The starting design was a 69-residue minibinder that laid two helices against its target, a bacterial cupin.

Target sequence: MTSIETKIAALGLVPHPEGGYYRQTFVSSQTLPNGRPAATSILFLLTHDNSSNFHRLDAEEIWYYHGGDPLTVHMIDALGAYSEIRIGPDSEAGQVLQAVVPPHVWFGSSVPTPTLGKAGWALVGCMVSPGFNFAGFELADRASLSSAHPEHTEIIGKLTRATD

Starting binder sequence: DEELEELKEDALQYKKDYIRLFVAFVILYNDGDYEMAKEHFKFFLKEKKAFQKKLIKFLKKLKEVLEKQ

The predicted pose of the binder on its target:
């Protein structure tokens, strides 16, 4: 029987600090003046019980649907506006095959609890430009993010760790 | 005590998270992905310190609760 664990192993994925499982598959040979690669890309796998917590990058990130269940990218911009993008194969249901997350936007992602006929996982490609590094990566603190955006405490609570 | 239970669950989540980062570091290192392994190790050390702070906070509250019993 194929399992989520077998897929993670077959793709060489490891746990990501934000949640989910990833493997970097591309680092551009072109570099910016500060030595940062022009782009990087990963495979990224989420499960219904392993969401991507709210985080923020200093770069653009493009999500590309590859397989499995549809997923939702949740965003809170600097002005506190909330939005969602549903990534998946069913364009008639409002899903998109790819989406862009702008720099400096808080975002996280979730896969719905599977029902009959659902895989229980979602696989995407994520490209970051300029290329990803952890120096430009920030995980949200639940207390701080909730204080900054009190109108969104429910989704923040779902996609953050408990903090002071 | 509601606060005690929240502090306990918070500390347990931080423990789980830093262990996951250490596992990722080991896998990346063994696969020869040394640049990513190095970055994961740095993040692991930060998360270990965060866990230690959460654990201390939980233990201090536990002591307070037990002394009121």
């Amino acid at each position: 029987m194929t399992s989520i664990e077998t897929k993670i192993a077959a793709l060489g994925l490891v746990p990501h600090p934000e949640g989910g499982y990833y493997r970097q598959t591309f680092v551009s040979s072109q570099t910016l003046p500060n030595g940062r690669p022009a782009a990087t890309s990963i495979l990224f796998l989420l499960t219904h019980d392993n969401s991507s917590n709210f985080h923020r990058l200093d770069a653009e990130e493009i999500w590309y649907y590859h397989g499995g269940d549809p997923l939702t990218v949740h965003m809170i911009d600097a002005l506190g506006a909330y939005s969602e993008i549903r990534i998946g194969p069913d364009s008639e249901a409002g899903q998109v095959l790819q989406a862009v997350v702008p720099p400096h936007v808080w975002f996280g992602s979730s896969v719905p609890t599977p029902t009959l006929g659902k895989a229980g996982w979602a696989l995407v490609g994520c490209m970051v430009s300029p290329g990803f590094n952890f120096a430009g990566f920030e995980l949200a603190d639940r207390a701080s993010l909730s204080s900054a955006h009190p109108e969104h405490t429910e989704i923040i609570g779902k996609l953050t760790r408990a903090t002071d | 005590d509601e606060e005690l239970e929240e502090l306990k669950e918070d500390a347990l989540q931080y423990k789980k998270d830093y262990i996951r980062l250490f596992v990722a570091f080991v896998i990346l290192y063994n696969d020869g992905d040394y640049e990513m392994a190095k970055e994961h190790f740095k993040f692991f050390l930060k998360e270990k310190k965060a866990f230690q702070k959460k654990l201390i906070k939980f233990l201090k509250k536990l002591k307070e609760v037990l002394e009121k019993q």

The binder's first helix ran along the target's Val14, Pro15 and Pro17, while its second met the target's Pro17, Tyr22, Phe134 and Phe137. Salt bridges joined binder Asp17 and Glu47 to target Arg161, binder Lys54 and Lys57 to target Asp164, and binder Asp31 to target Arg23.

All structures and effects on binding described here were computed, not measured. Each trial mutated the baseline, the best binder up to that point.

## Trial 1

Relative to the baseline, Leu21 to Trp was predicted to bind far worse. This first-helix leucine had rested against target Pro17, and with tryptophan the binder could not be placed reliably. The large ring probably did not fit.

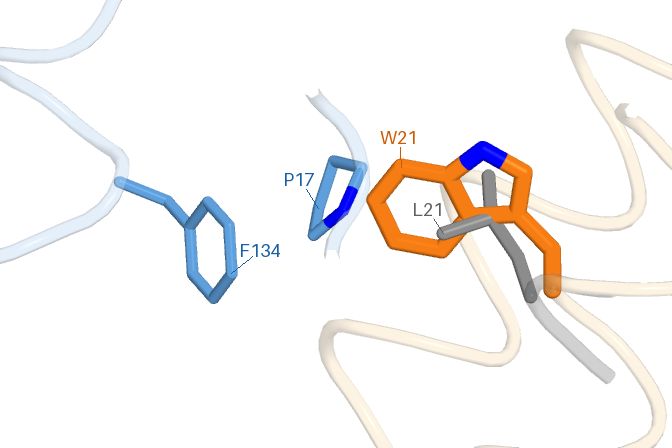
Leu21 to Trp near target Pro17 and Phe134, with the old side chain gray, the new one orange and target residues blue. Throughout, dashed lines are the polar contacts of just the one model drawn; only those that persist from model to model count as bonds in the text.

## Trial 2

Arg20 to Pro, Glu47 to His and Lys54 to Glu together gave a probably worse binder. The original residues had contacted target Pro15, Arg161 and Asp164, respectively, and the mutant's position was uncertain. Proline can break a helix and glutamate could repel Asp164, but neither effect was isolated.

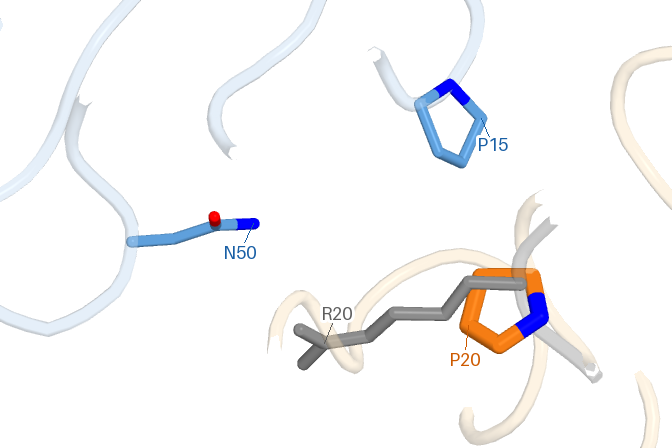
Arg20 to Pro, with target Pro15 and Asn50.

## Trial 3

Were the binder to take on Ala24 to Val, the expected result would be a large loss of binding. The alanine had sat against target Val14, and the mutant found no dependable binding position. The first helix may lie too close here to admit a branched side chain.

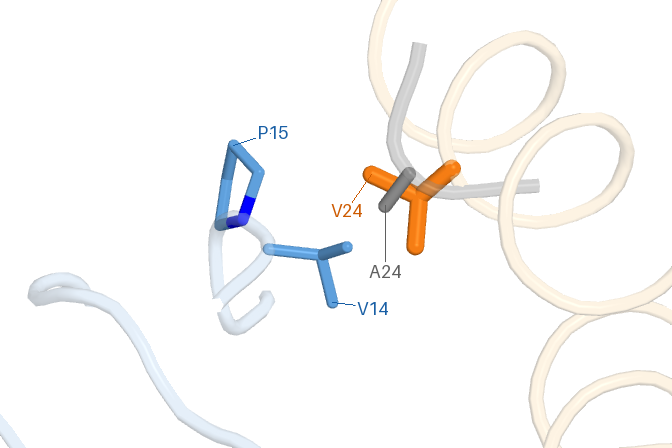
Ala24 to Val, with target Val14 and Pro15.

## Trial 4

Lys54 to Arg yielded a binder predicted to grip the target about as firmly as the baseline. Arginine preserved the second helix's salt bridge to target Asp164 and added a hydrogen bond to the backbone of target Thr163, without evident benefit.

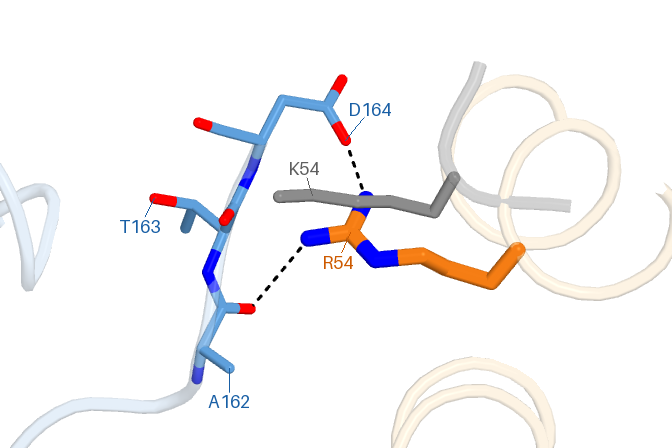
Lys54 to Arg, with target Ala162, Thr163 and Asp164.

## Trial 5

Our model estimated that Glu47 to Phe boosted binding. The salt bridge to target Arg161 gave way to a ring lying against both that arginine and target Leu139, and binder Lys54 gained a hydrogen bond to the target's Thr163 backbone. Covering nonpolar surface was apparently worth more than the charge pair. This design became the baseline.

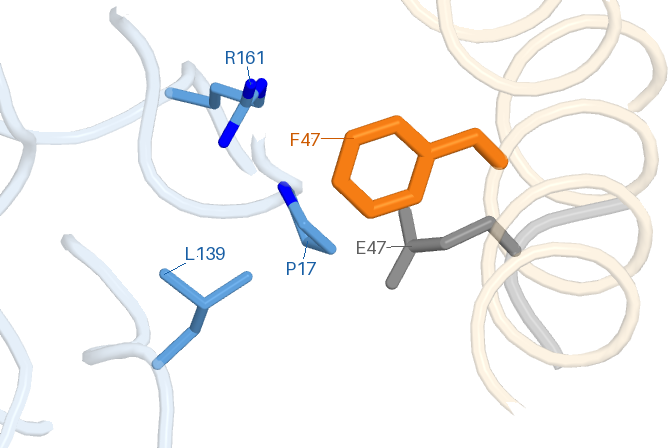
Glu47 to Phe, with target Pro17, Leu139 and Arg161.

## Trial 6

As for Ile56 to Lys, the modelled binder ended up binding about as well as before. Neither side chain made lasting contact with the target from this second-helix position, and small shifts elsewhere had no net effect.

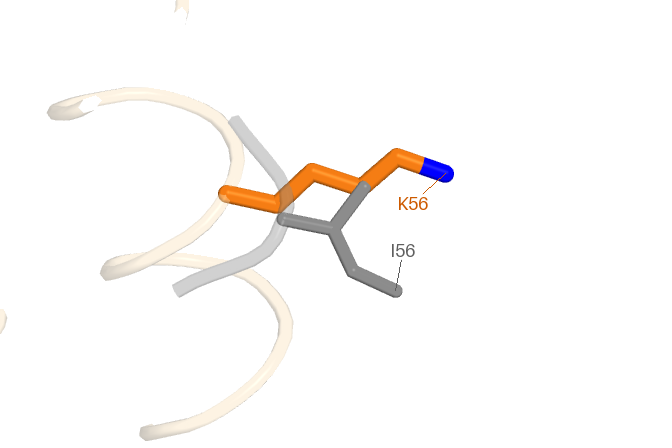
Ile56 to Lys, with no target residue close enough to draw.

## Trial 7

Against the baseline, Leu28 to Tyr, His40 to Asp and Phe47 to Tyr were together predicted to bind far worse. Leu28 had touched target Val14, His40 had met target Pro17 and hydrogen-bonded to target Tyr22, and Phe47 had covered target Leu139. No reliable complex emerged. Added bulk or polarity at these largely nonpolar sites could be responsible, though no single mutation could be blamed.

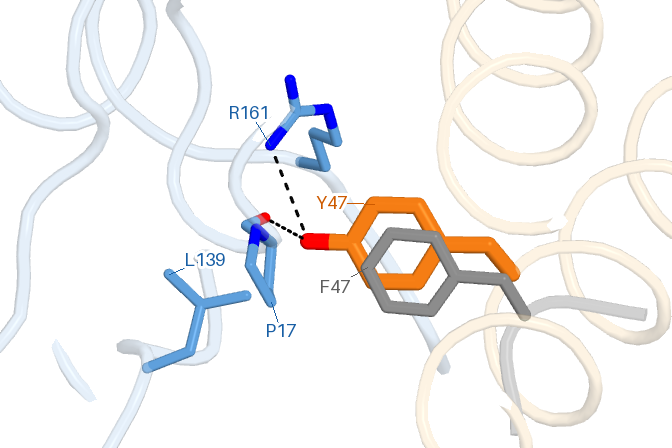
Phe47 to Tyr, with target Pro17, Leu139 and Arg161.

## Trial 8

Tyr14 to Val, Met36 to Tyr and Lys57 to Asn amounted to a probably neutral change. Binder position 14 lost its contact with target Arg161 and its hydrogen bond to the target's Ala162 backbone, while position 57 lost a marginal contact with target Asp164. Binder Tyr36 stayed against target Phe134, reached target Tyr22 and hydrogen-bonded to target Gln24. Gains and losses may have cancelled.

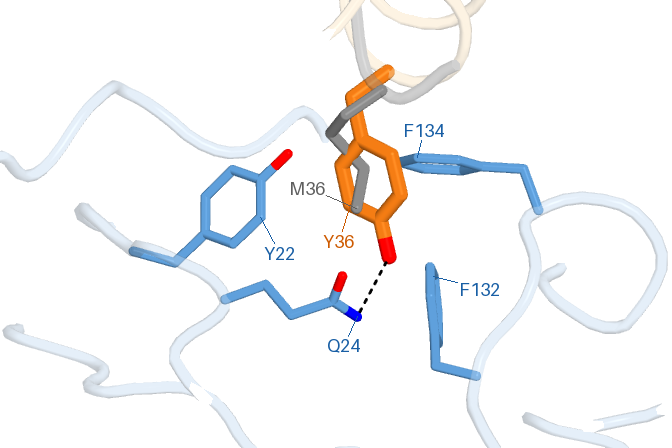
Met36 to Tyr, with target Tyr22, Gln24, Phe132 and Phe134.

## Trial 9

With Arg20 to Met, the expected result was a large improvement in binding. Arginine had touched target Pro15 and hydrogen-bonded to target Tyr21, whereas methionine nestled against both. A flexible, uncharged side chain probably suited these two rings better. Binder Ala50 and Lys57 also gained contacts with target Asp164. This design, which retained Phe47, became the baseline.

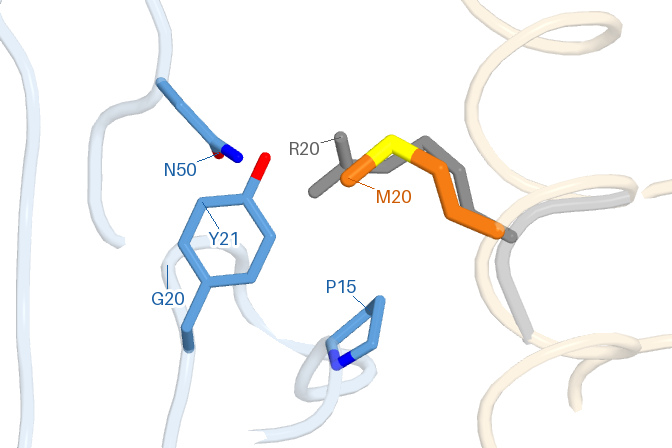
Arg20 to Met, with target Pro15, Gly20, Tyr21 and Asn50.

## Trial 10

Gln13 to Asp produced a binder predicted to hold the target much less firmly. Neither residue engaged the target consistently from this first-helix position, although binder Ala50 and Lys53 slipped away from target Asp164. The contacts did not explain so large a loss.

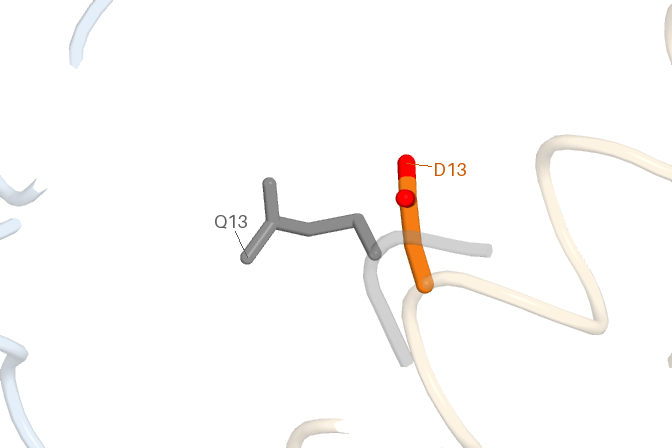
Gln13 to Asp, with no target residue close enough to draw.

## Trial 11

Our model estimated that Lys53 to Arg left binding essentially unchanged. Both side chains formed a salt bridge from the second helix to target Asp164, suggesting that either positive residue could serve.

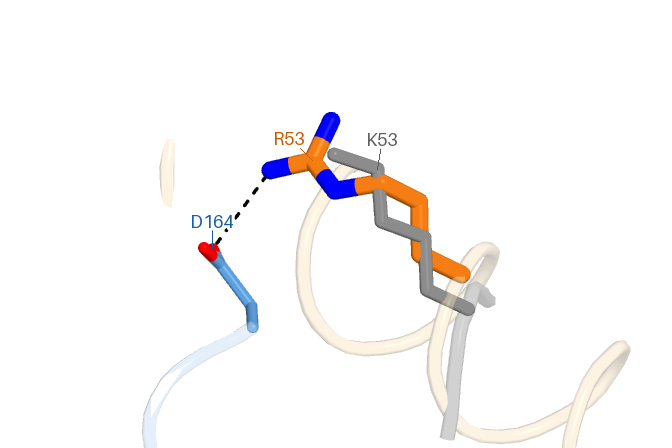
Lys53 to Arg, with target Asp164.

## Trial 12

As for Ala50 to Asn, predicted binding ended up worse. Alanine had fitted against target Asp164, whereas asparagine only grazed target Thr163, and the nearby lysines of the binder rearranged their contacts. The larger, polar side chain may have kept this target loop from settling against the second helix.

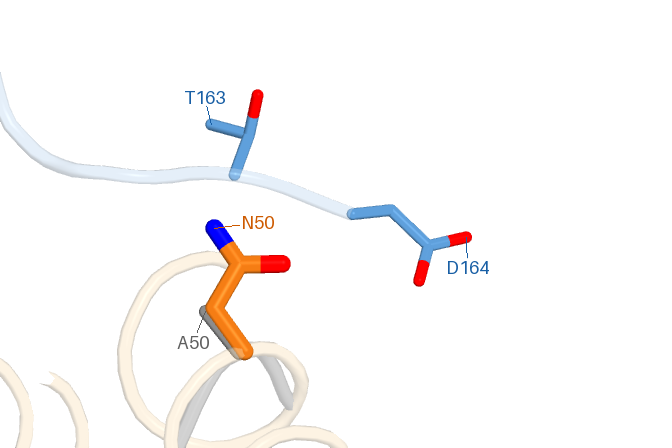
Ala50 to Asn, with target Thr163 and Asp164.

## Trial 13

Compared with the baseline, Gln13 to Asp, Val26 to Lys and Asp31 to Arg together probably bound about the same. Binder positions 13 and 26 stayed clear of the target, while position 31 traded its salt bridge with target Arg23 for a hydrogen bond to the backbone of target Gly12. The penalty seen with Asp13 alone did not recur. The added positive charges may have offset it, but the contacts gave no clear answer.

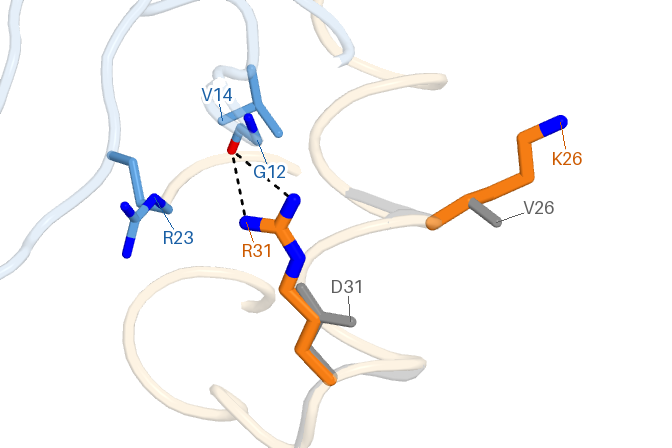
Asp31 to Arg and Val26 to Lys, with target Gly12, Val14 and Arg23.

## Trial 14

Asp31 to Arg alone was a probably neutral change. The link to target Arg23 was again replaced by one to the target's Gly12 backbone. This end of the first helix seemed to accept either charge, each finding its own partner.

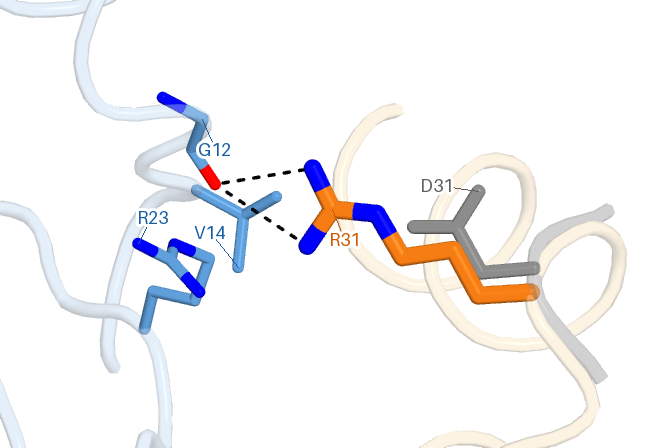
Asp31 to Arg, with target Gly12, Val14 and Arg23.

## Trial 15

Were the binder to carry Leu21 to Tyr, Asp31 to Val and Phe43 to Leu, a large loss of binding would be expected. The mutant could not be positioned with any certainty. Leu21 had met target Pro17, Asp31 had paired with target Arg23, and Phe43 had spanned target Pro17, Phe134, Phe137 and Leu139. Crowding at position 21, as suspected for tryptophan, and removal of the central ring were both plausible but unseparated causes.

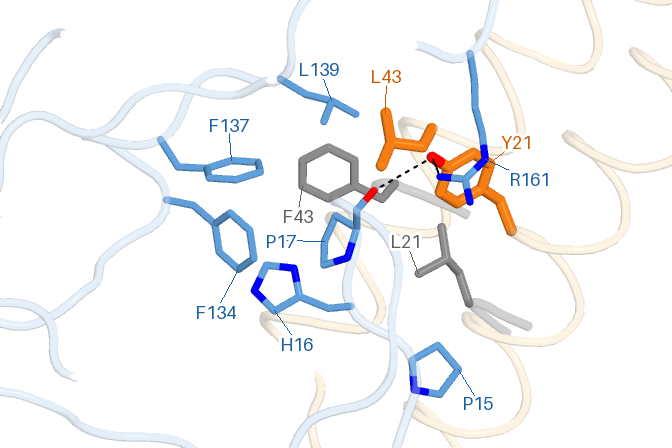
Phe43 to Leu and Leu21 to Tyr, with target residues including Pro17, Phe134, Phe137 and Leu139.

## Trial 16

Lys16 to His gave a binder predicted to grip less firmly. Lysine had just reached target Asp49 from the first helix, histidine did not, and binder Met20 lost touch with target Tyr21. A long, positive side chain may have helped to steady this edge near the acidic residue.

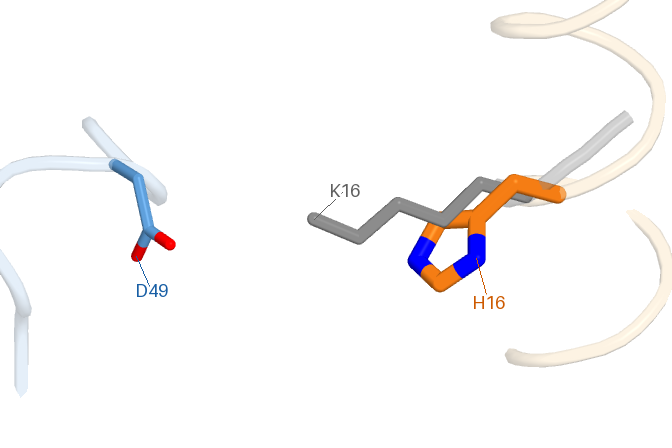
Lys16 to His, with target Asp49.

## Trial 17

Our model estimated that Glu39 to Val sharply diminished binding. Both residues touched target Phe134, but binder Asp10 lost target Ala162, and binder Ala50 and Lys53 lost target Asp164. Valine, which is branched and less suited to helices, may have shifted the second helix, although the local contact offered no explanation.

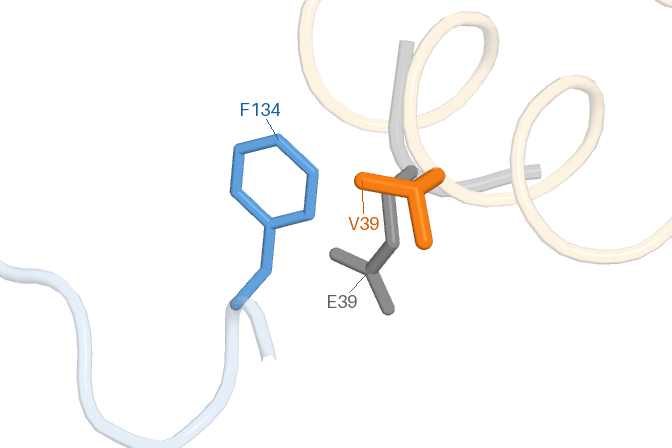
Glu39 to Val, with target Phe134.

## Trial 18

As for Leu21 to Ala, Ile27 to Thr and Lys54 to Gln, the modelled binder ended up binding better. Binder Ala21 gave up the contact with target Pro17, Thr27 still met target Val14, and Gln54 kept the hydrogen bond to the target's Thr163 backbone. Binder Phe47 moved from target Arg161 to Pro17, while binder Gln13 and Val23 reached target Arg161 and Pro15, respectively. A smaller residue 21 may have allowed a closer approach, but credit belonged to the set, which was carried forward.

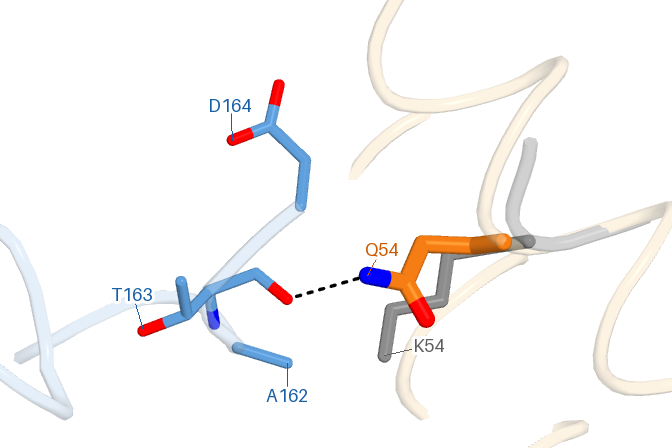
Lys54 to Gln, with target Ala162, Thr163 and Asp164.

## Final design and target preferences

The best design overall combined Arg20 to Met, Leu21 to Ala, Ile27 to Thr, Glu47 to Phe and Lys54 to Gln. It was predicted to bind far better than the starting design, with a confidently modelled interface.

Final binder sequence: DEELEELKEDALQYKKDYIMAFVAFVTLYNDGDYEMAKEHFKFFLKFKKAFQKQLIKFLKKLKEVLEKQ

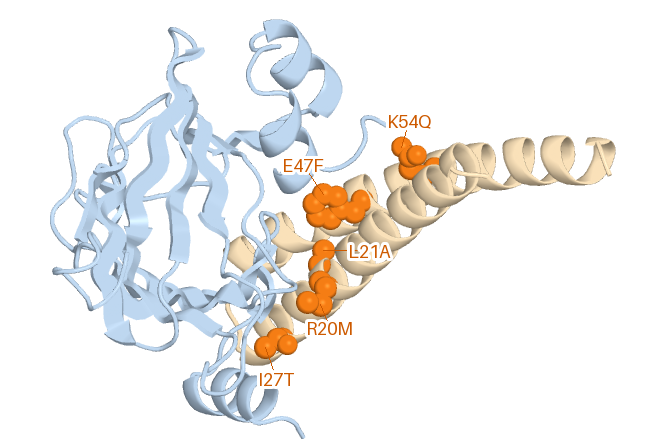
The final complex, with the target pale blue, the binder pale orange and side chains that differ from the start as orange spheres.

The predictions favored a close-fitting, largely nonpolar interface. The clearest gains came from binder Met20 against target Pro15 and Tyr21, and from binder Phe47 against target Leu139. Binder Phe43 and His40 completed the center, covering target Pro17, Phe134, Phe137 and Tyr22, although neither was tested alone. Around this center, the predictions supported keeping binder Lys16 near target Asp49 and binder Glu39 beside target Phe134. Binder Asp17 still formed its salt bridge to target Arg161 but was never varied. Binder positions 31, 53, 54 and 56 tolerated the polar substitutions tried singly.

Where the helices approached the target closely, the predictions favored small side chains, with alanine at binder positions 24 and 50 and, less certainly, 21. They argued against large aromatic residues at 21, valine at 24 or 39, asparagine at 50, histidine at 16 and an unaccompanied change to aspartate at 13.